The binder covered a patch of acylphosphatase where the end of a helix, the neighbouring strands and a long loop near the C-terminus come together. This surface mixes charged and hydrophobic side chains with stretches of exposed backbone.

Target sequence: MAEGDTLISVDYEIFGKVQGVFFRKHTQAEGKKLGLVGWVQNTDRGTVQGQLQGPTSKVRHMQEWLKTKGSPKSHIDRANFINEKTIPKLDYSDFQIVK

Starting nanobody (VHH) sequence: EVQLVESGGGLVQPGGSLRLSCAASGFTFSDIFMYWVRQAPGKGLEWVATINLDGSFKYYVDSVKGRFTISRDNAKKSLYLQMNSLRAEDTAVYYCARGRKTGTPARIDDDDGDYRGQGTLVTVSS

Here is the predicted structure of the unmutated complex.
């Protein structure tokens, strides 16, 4: 692993046409593909929120995916990322969809 | 019914090695992250290692890095932990555990009923 693969945690919220378009399913699949743990949830505001944890380089890849791609039927207006921090260990056992 | 059955524990001298195994059934093994947690006498659960779906990513608590190796065989629905250079502080009951695809976000070291086996005891003593 390269030096830039320190484990980090980042919270996110995604705005746009992101509910009812399988966004959570695709987010989980992409996160798992990148070796990330965390969770993804629809909000009452019509957005999608969650947390990413894993190697910095893989979290950055996932952030770009959340900003520009998402699920096939989605339209992403904006992505907010907050609470970025280095973590000594992963906090979650998998990448979970929260209902 | 989900079942996880650990084996391979035992009594070993400091510096020794053990290989733990976990046989899984009742779910699609290849679709889920797997991990090991341990519980030393009188202490809470401590996360040890996590492995993703195909083993391309492996994560370890700092105290076992370089000594323990997590691996999986999806065809055999089995999870493994190779433990080398064992120390007295590694003495614990070791539990094989699976991740969750859905539900309330659960921390990996919570004692809240995540799917795990009955455990296998590892004792490191001279």
């Amino acid at each position: 692993m390269a030096e830039g693969d320190t484990l980090i945690s980042v919270d996110y919220e995604i705005f746009g046409k992101v509910q009812g378009v399988f966004f959570r399913k695709h987010t989980q699949a992409e996160g798992k593909k990148l070796g990330l743990v965390g969770w993804v949830q629809n909000t009452d505001r019509g957005t999608v929120q969650g947390q990413l944890q894993g190697p910095t380089s893989k979290v950055r890849h996932m952030q770009e995916w959340l900003k520009t791609k998402g699920s096939p039927k989605s339209h992403i207006d904006r992505a907010n990322f907050i609470n970025e921090k280095t973590i000594p260990k992963l906090d979650y056992s998998d990448f979970q969809i929260v209902k | 019914e989900v079942q996880l059955v650990e084996s391979g524990g035992g009594l070993v001298q400091p510096g020794g090695s053990l290989r733990l195994s976990c046989a899984a059934s009742g779910f699609t093994f290849s679709d889920i992250f797997m991990y090991w947690v341990r519980q030393a006498p009188g202490k809470g659960l401590e996360w040890v290692a996590t492995i993703n779906l195909d083993g391309s990513f492996k994560y370890y608590v700092d105290s076992v890095k370089g000594r323990f190796t997590i691996s999986r065989d999806n065809a055999k629905k089995s999870l493994y932990l190779q433990m080398n250079s064992l120390r007295a502080e590694d003495t614990a009951v070791y539990y094989c555990a699976r991740g969750r695809k859905t539900g309330t976000p659960a921390r990996i070291d919570d004692d809240d009923g995540d799917y795990r086996g009955q455990g296998t005891l590892v004792t490191v003593s001279s």

Every structure and binding outcome described here was computed, and none was measured. Residues are numbered sequentially along each chain rather than by an antibody scheme.

## Variant 1: Phe33Ser

Phe33Ser, in CDR1, rendered the binder less potent in prediction than the starting design, which remained the current lead. Neither design could be placed reliably on the target, so no particular contact explained the drop, though losing a large hydrophobic ring was a plausible cause.

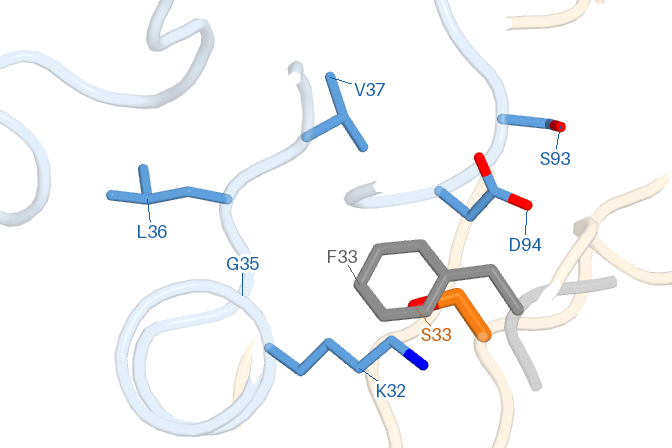
Phe33Ser, with the old side chain in gray, the new one in orange and target residues, including Lys32, Val37 and Asp94, in blue. Only one of the repeated predictions is pictured each time, with dashes for its possible hydrogen bonds; the text goes by what most predictions agree on, which may be fewer bonds.

## Variant 2: Phe33Tyr/Gly99Tyr

The Phe33Tyr/Gly99Tyr variant was predicted to bind worse than the current lead. It added a hydroxyl to the CDR1 ring and replaced a CDR3 glycine with a bulky aromatic residue. With no dependable model of either complex, the cost could not be traced to either change.

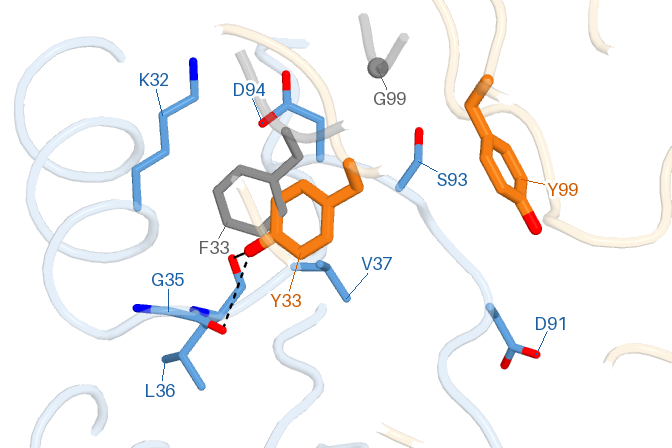
Phe33Tyr/Gly99Tyr, shown with target Lys32, Val37, Asp91, Ser93 and Asp94.

## Variant 3: Thr102Ser

When Thr102Ser was assessed, the binder performed about like the current lead in the predictions. This CDR3 mutation removed a methyl group and kept the hydroxyl. The binding mode remained uncertain, and the mutation was not carried forward.

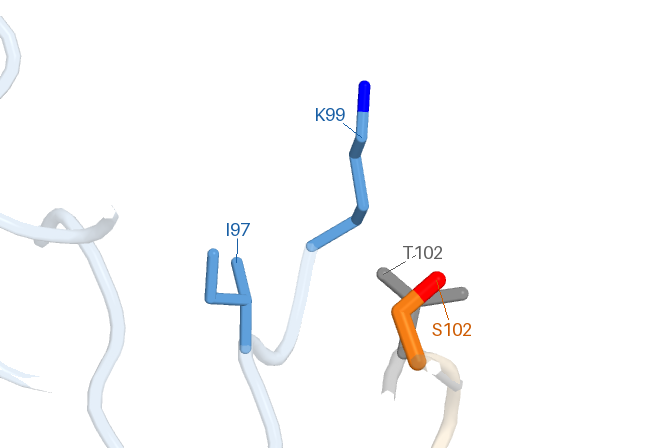
Thr102Ser, shown with target Ile97 and Lys99.

## Variant 4: Tyr35Gln/Ala106Val

Carrying Tyr35Gln/Ala106Val, the modelled complex appeared more stable than that of the current lead, and the variant took its place. A well-defined binding mode now emerged. Gln35 in CDR1 lay against target Ser93 and hydrogen-bonded to its backbone, while Val106 in CDR3 only grazed target Asp91, Tyr92, Ser93 and Gln96. A flexible amide suits exposed backbone, which made glutamine the likelier contributor, although neither mutation was tried alone.

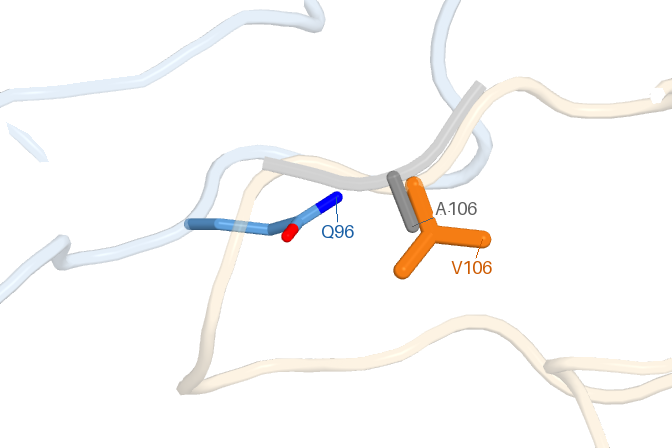
Ala106Val, shown with target Gln96.

## Variant 5: Val106Ala/Ile108Val

The effect of Val106Ala/Ile108Val, relative to the current lead, was to improve predicted binding. Where valine had made only glancing contact, the restored Ala106 used its backbone to hydrogen-bond with target Ser93 and Gln96. Val108 kept isoleucine's backbone pairing with target Asp91 and its packing against Asp91, Tyr92 and Ser93.

The backbone of binder Thr102, Gly103 and Thr104 also gained hydrogen bonds to target Gln96, while binder Asp114 lost its bond to target Ser93. The smaller side chains may have let CDR3 settle closer. Both mutations were carried forward, along with Gln35.

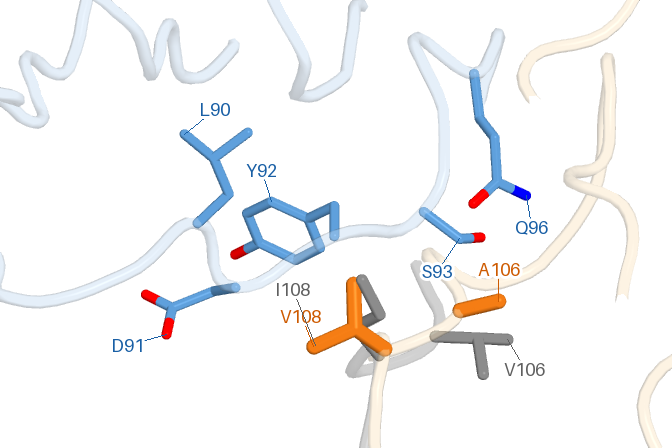
Val106Ala/Ile108Val, shown with target Asp91, Tyr92, Ser93 and Gln96.

## Variant 6: Asp114Ile

The Asp114Ile variant was expected to gain a great deal of affinity, and it became the current lead. Neither residue at this CDR3 position touched the target consistently. Elsewhere, binder Arg107 came to rest against target Tyr92, binder Arg100 traded packing against target Gln96 for a hydrogen bond from its own backbone, and binder Lys101 lost its bonds to target Gln28 and Ile97.

These shifts did not clearly account for so large a gain. Removing a charge from an aspartate-rich stretch may have changed the shape that CDR3 preferred.

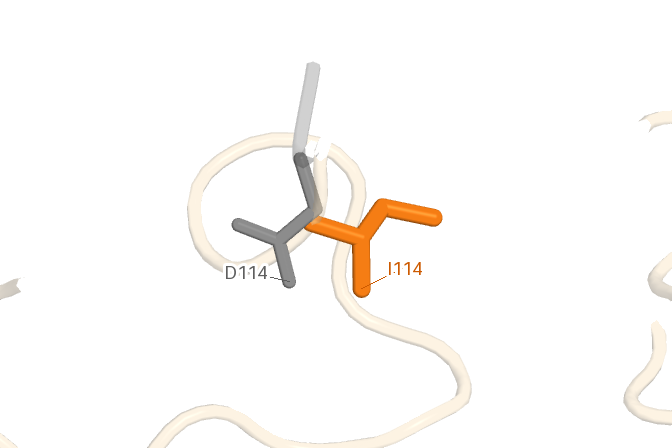
Asp114Ile, with no target residue near enough to be drawn.

## Variant 7: Gly99Ala

Gly99Ala rendered the binder far less potent in prediction than the current lead. Gly99 had only brushed target Ser93, yet adding a methyl group left no reliable binding mode. Glycine may have allowed a backbone shape or a close fit at the base of CDR3 that other residues could not.

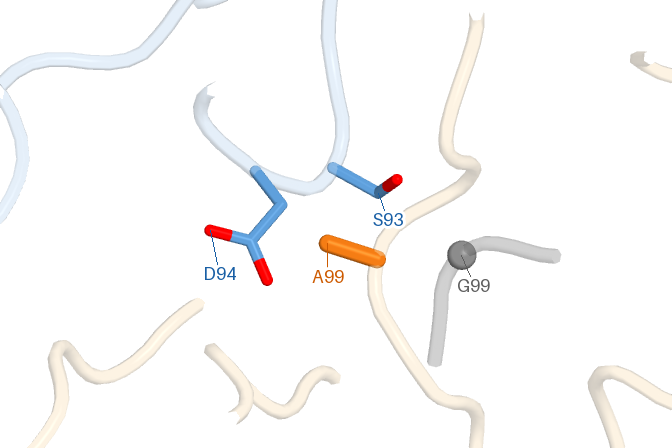
Gly99Ala laid onto the earlier design's pose, with target Ser93 and Asp94.

## Variant 8: Asp31Leu/Gly99Lys

The Asp31Leu/Gly99Lys variant was computed to bind worse than the current lead. Leu31 in CDR1 kept the hydrogen bond from its backbone to target Lys32. Binder Lys99 packed against target Asp94 and Gln96, where glycine had hardly reached Ser93, but the extra contact brought no net benefit. Losing glycine's flexibility, or the negative charge near target Lys32, may have outweighed it.

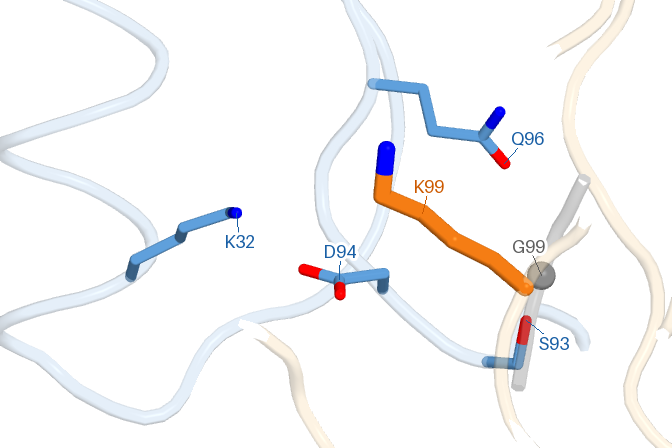
Gly99Lys, shown with target Lys32, Ser93, Asp94 and Gln96.

## Variant 9: Pro105Leu/Ala106Ser

Assessed with Pro105Leu/Ala106Ser, the binder fell far short of the current lead in predicted binding. In CDR3, Pro105 had nestled against target Trp39, Tyr92 and Val98, beside the backbone bonds from Ala106 to target Ser93 and Gln96. The variant could not be placed with confidence. Losing the rigid ring or enlarging its neighbour could have unsettled this segment.

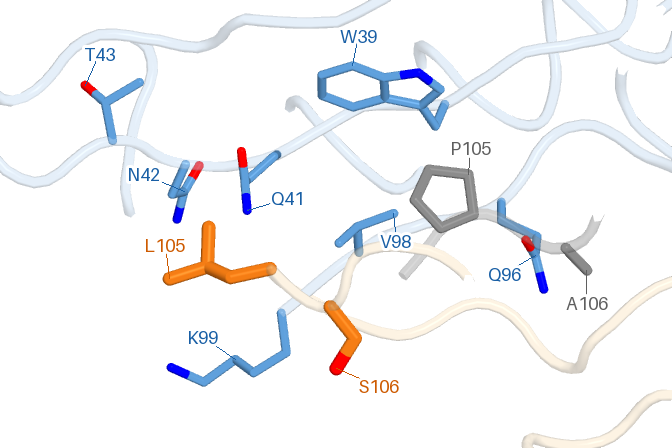
Pro105Leu/Ala106Ser laid onto the earlier design's pose, with target Trp39, Gln96 and Val98.

## Variant 10: Ile32Leu/Val108Lys

With Ile32Leu/Val108Lys, the modelled complex appeared far less stable than that of the current lead. Binder Ile32 in CDR1 had only skimmed target Asp94, whereas Val108 had paired with the backbone of target Asp91 and packed along that loop. No clear binding mode remained. A long, charged lysine seemed a poor substitute for compact valine, but Leu32 may also have disturbed CDR1.

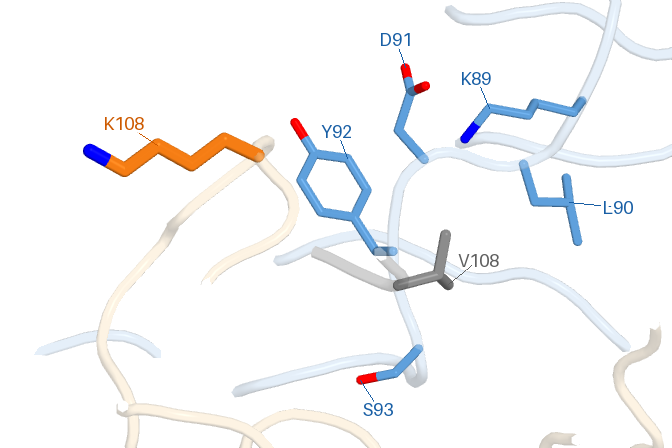
Val108Lys laid onto the earlier design's pose, with target Lys89, Asp91, Tyr92 and Ser93.

## Variant 11: Phe33Leu

What Phe33Leu did to predicted binding was reduce it sharply from that of the current lead. Phe33 had lain across target Lys32, Gly35, Leu36, Val37 and Asp94, with its backbone hydrogen-bonded to Asp94. Leucine kept only the packing against Asp94.

The surroundings shifted too. Binder Phe57 left target Gly35, binder Tyr59 left target Leu7 and moved its hydrogen bond from the Gly35 backbone to that of Leu34, and binder Trp47 met target Leu90. Hydrophobicity alone seemed insufficient: the broad ring probably bridged the helix end and the long loop.

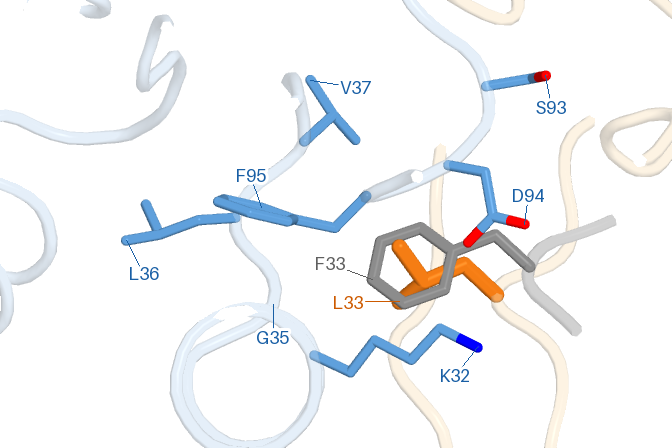
Phe33Leu, shown with target Lys32, Gly35, Leu36, Val37 and Asp94.

## Variant 12: Arg107Pro/Val108Ile

The Arg107Pro/Val108Ile variant was expected to lose much of the current lead's affinity. Arg107 had rested on target Tyr92, but proline scarcely reached Asp91. Ile108 kept valine's contacts, while the backbone bonds from binder Phe33 to target Asp94 and from binder Ala106 to target Gln96 disappeared. Proline may have distorted CDR3, though the bulkier isoleucine could have contributed.

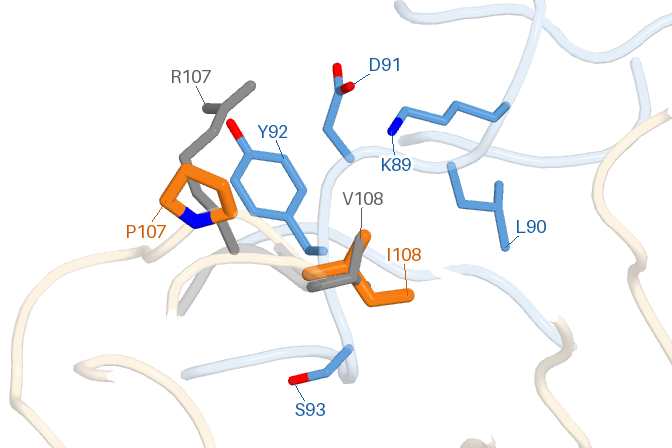
Arg107Pro/Val108Ile, shown with target Asp91, Tyr92 and Ser93.

## Variant 13: Asn52Glu/Asp109Glu

Asn52Glu/Asp109Glu made the binder far less potent than the current lead, according to the predictions. Asn52 in CDR2 had lightly touched target Lys32 and Gly35, and Asp109 in CDR3 had formed a salt bridge with target Lys89. The variant had no dependable placement. Despite the nearby lysines, a new charge at position 52 or a longer acid at 109 may have fitted poorly.

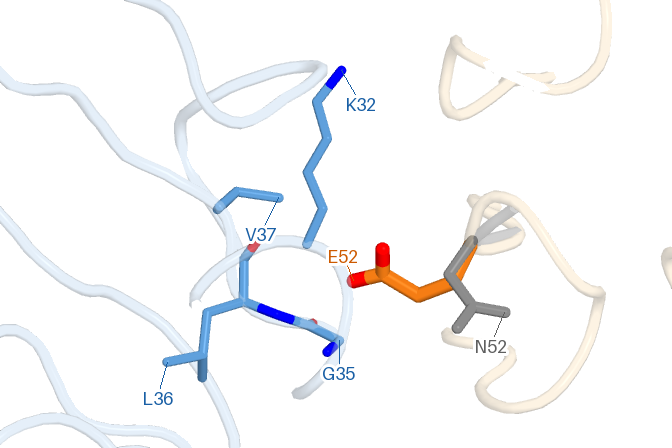
Asn52Glu laid onto the earlier design's pose, with target Lys32, Gly35, Leu36 and Val37.

## Variant 14: Phe57Ile/Pro105Tyr

The Phe57Ile/Pro105Tyr variant was predicted to bind far worse than the current lead. Phe57 in CDR2 had packed against target Leu34, Gly35 and Lys58, which isoleucine only grazed. Tyr105 still met proline's partners, target Trp39, Tyr92 and Val98. However, binder Phe33 lost its packing and hydrogen bond with target Asp94, and binder Ala106 lost its bond to target Gln96, suggesting a disturbance beyond the mutated sites.

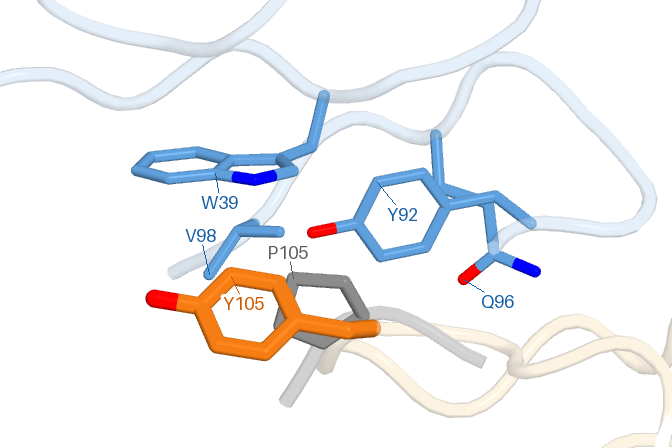
Pro105Tyr, shown with target Trp39, Tyr92, Gln96 and Val98.

## Variant 15: Gly99Ala/Ala106Val

When Gly99Ala/Ala106Val was assessed, the binder greatly underperformed the current lead in prediction. Gly99 had sat at the edge of target Ser93, and Ala106 had bonded to Ser93 and Gln96, but the variant lacked a trustworthy binding mode. Gly99Ala alone had already caused a large drop, so this result said little about valine.

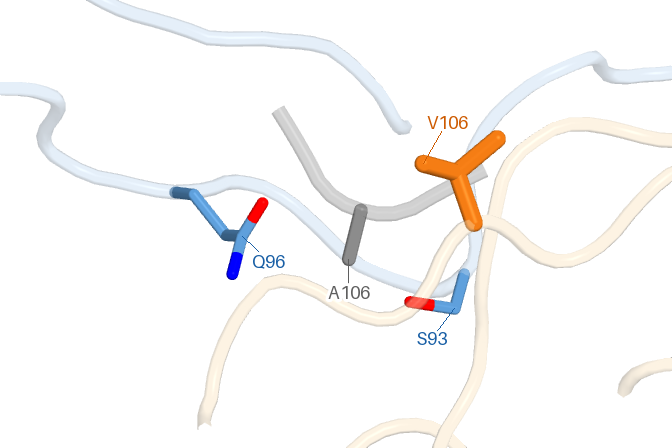
Ala106Val laid onto the earlier design's pose, with target Ser93 and Gln96.

## Variant 16: Gln35Tyr/Val108Pro

Carrying Gln35Tyr/Val108Pro, the computed complex appeared much less stable than that of the current lead, and its geometry became uncertain. Binder Gln35 and Val108 had hydrogen-bonded to the backbone of target Ser93 and Asp91, respectively. Tyrosine restored a bulky ring in place of the amide, and proline has no backbone NH to donate, so either could have loosened the hold on this loop.

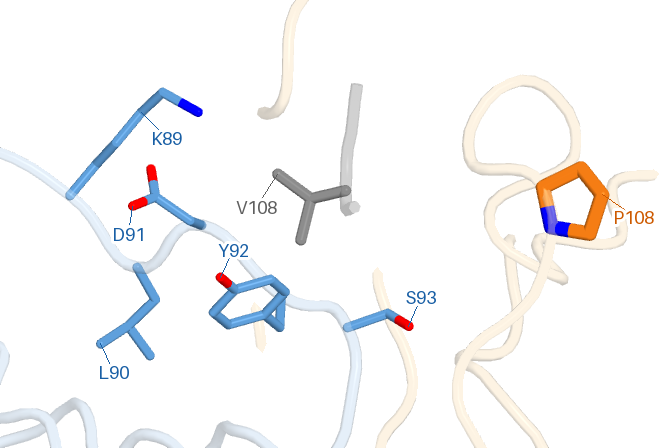
Val108Pro laid onto the earlier design's pose, with target Asp91, Tyr92 and Ser93.

## Variant 17: Asp31Tyr/Phe33Asn

Relative to the current lead, Asp31Tyr/Phe33Asn greatly reduced predicted binding. Binder position 31 lost its backbone bond to target Lys32, with tyrosine merely brushing Lys32 and Asp94. Asn33 hydrogen-bonded to the backbone of target Ser93 and still packed against Asp94, but gave up the ring's contacts around the helix end. Binder Ala106 also lost a bond to target Ser93. The pattern resembled that of Phe33Leu, although Tyr31 may have added to the cost.

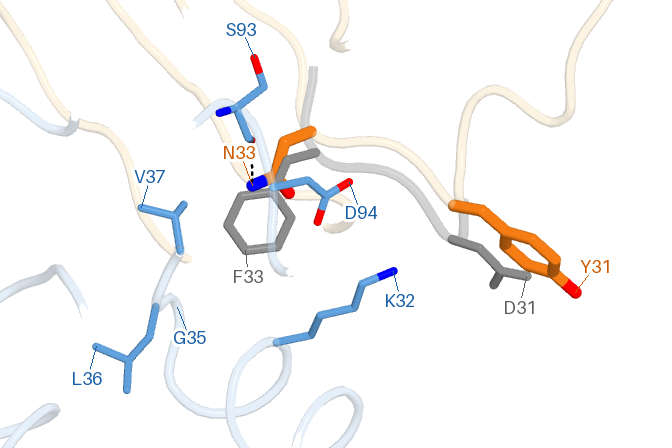
Asp31Tyr/Phe33Asn, shown with target Lys32, Gly35, Ser93 and Asp94.

## Variant 18: Pro105Tyr

The Pro105Tyr variant was expected to have far lower affinity than the current lead. Tyrosine packed against target Trp39, Tyr92 and Val98 as proline had, yet the backbone bonds from binder Phe33 to target Asp94 and from binder Ala106 to target Gln96 were lost. Proline's compactness and rigidity probably helped seat the binder. This mutation sufficed for a large drop, leaving the separate cost of Phe57Ile unknown.

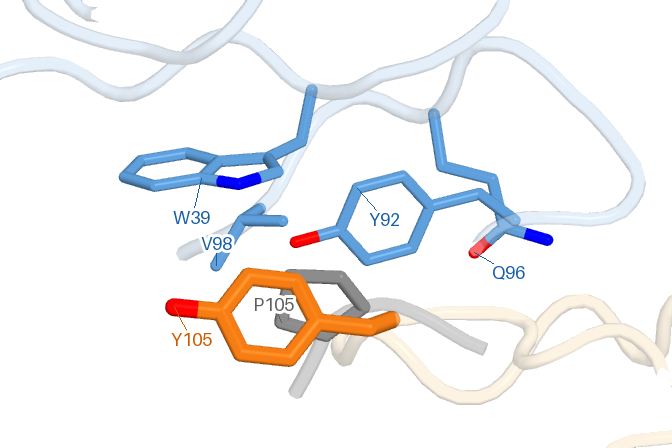
Pro105Tyr, with target Trp39, Tyr92, Gln96 and Val98 drawn nearby.

## Variant 19: Phe33Gln/Asn52Thr

Phe33Gln/Asn52Thr left the binder far less potent in prediction than the current lead. Phe33 had spanned from target Lys32 to Asp94, while Asn52 had only glanced off Lys32 and Gly35. The variant could not be positioned reliably. Loss of the ring was the likelier cause, given the other mutations at position 33, but Thr52 was not tested alone.

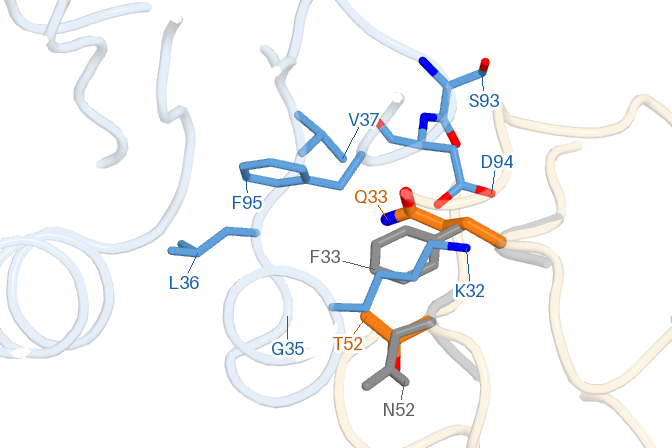
Phe33Gln/Asn52Thr laid onto the earlier design's pose, with target Lys32, Gly35, Val37 and Asp94.

## The final design and the target's preferences

The best design overall was variant 6, which carried Tyr35Gln/Ile108Val/Asp114Ile relative to the start and was predicted to bind far better, with a confidently modelled interface.

Final sequence: EVQLVESGGGLVQPGGSLRLSCAASGFTFSDIFMQWVRQAPGKGLEWVATINLDGSFKYYVDSVKGRFTISRDNAKKSLYLQMNSLRAEDTAVYYCARGRKTGTPARVDDDDGIYRGQGTLVTVSS

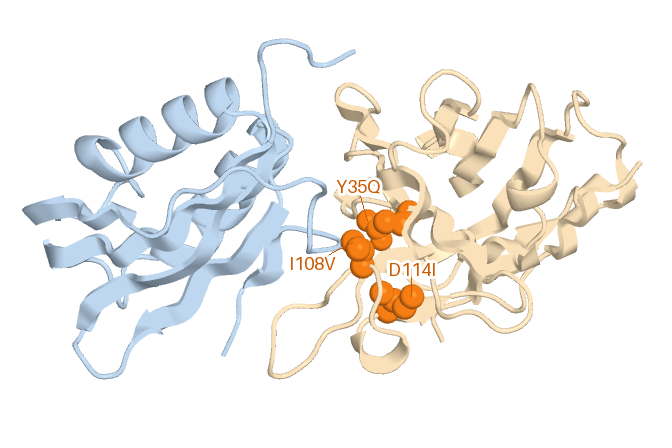
The whole final complex, with the target in pale blue, the binder in pale orange and the side chains that differ from the start as orange spheres.

The predictions favored a binder that laid its CDR3 backbone along target Asp91 to Gln96. That arrangement went with compact side chains: a rigid Pro105 against target Trp39, Tyr92 and Val98, a small Ala106 paired with target Ser93, and a short, branched Val108 paired with target Asp91. Binder Arg107 added packing against target Tyr92, and Asp109 supplied an acid for target Lys89. Glycine at 99 and isoleucine rather than aspartate at 114 were strongly preferred despite little or no direct contact, perhaps because they shaped the loop.

In CDR1, the predictions favored phenylalanine at 33, bridging the helix end and target Asp94, and the best designs had glutamine at 35 to reach the backbone of target Ser93. Around these, binder Asp31 and Leu53 met target Lys32, framework Trp47 met target Lys89, and the aromatic Phe57 and Tyr59 covered the area around target Gly35, though none of these was varied alone.

The clearest changes to avoid, on these predictions, were a smaller side chain at 33, alanine at 99 and tyrosine at 105. Larger residues at 99 or 106, proline at 107 or 108, lysine at 108 and glutamate at 52 or 109 were disfavored only as parts of paired changes, so those cautions were less certain.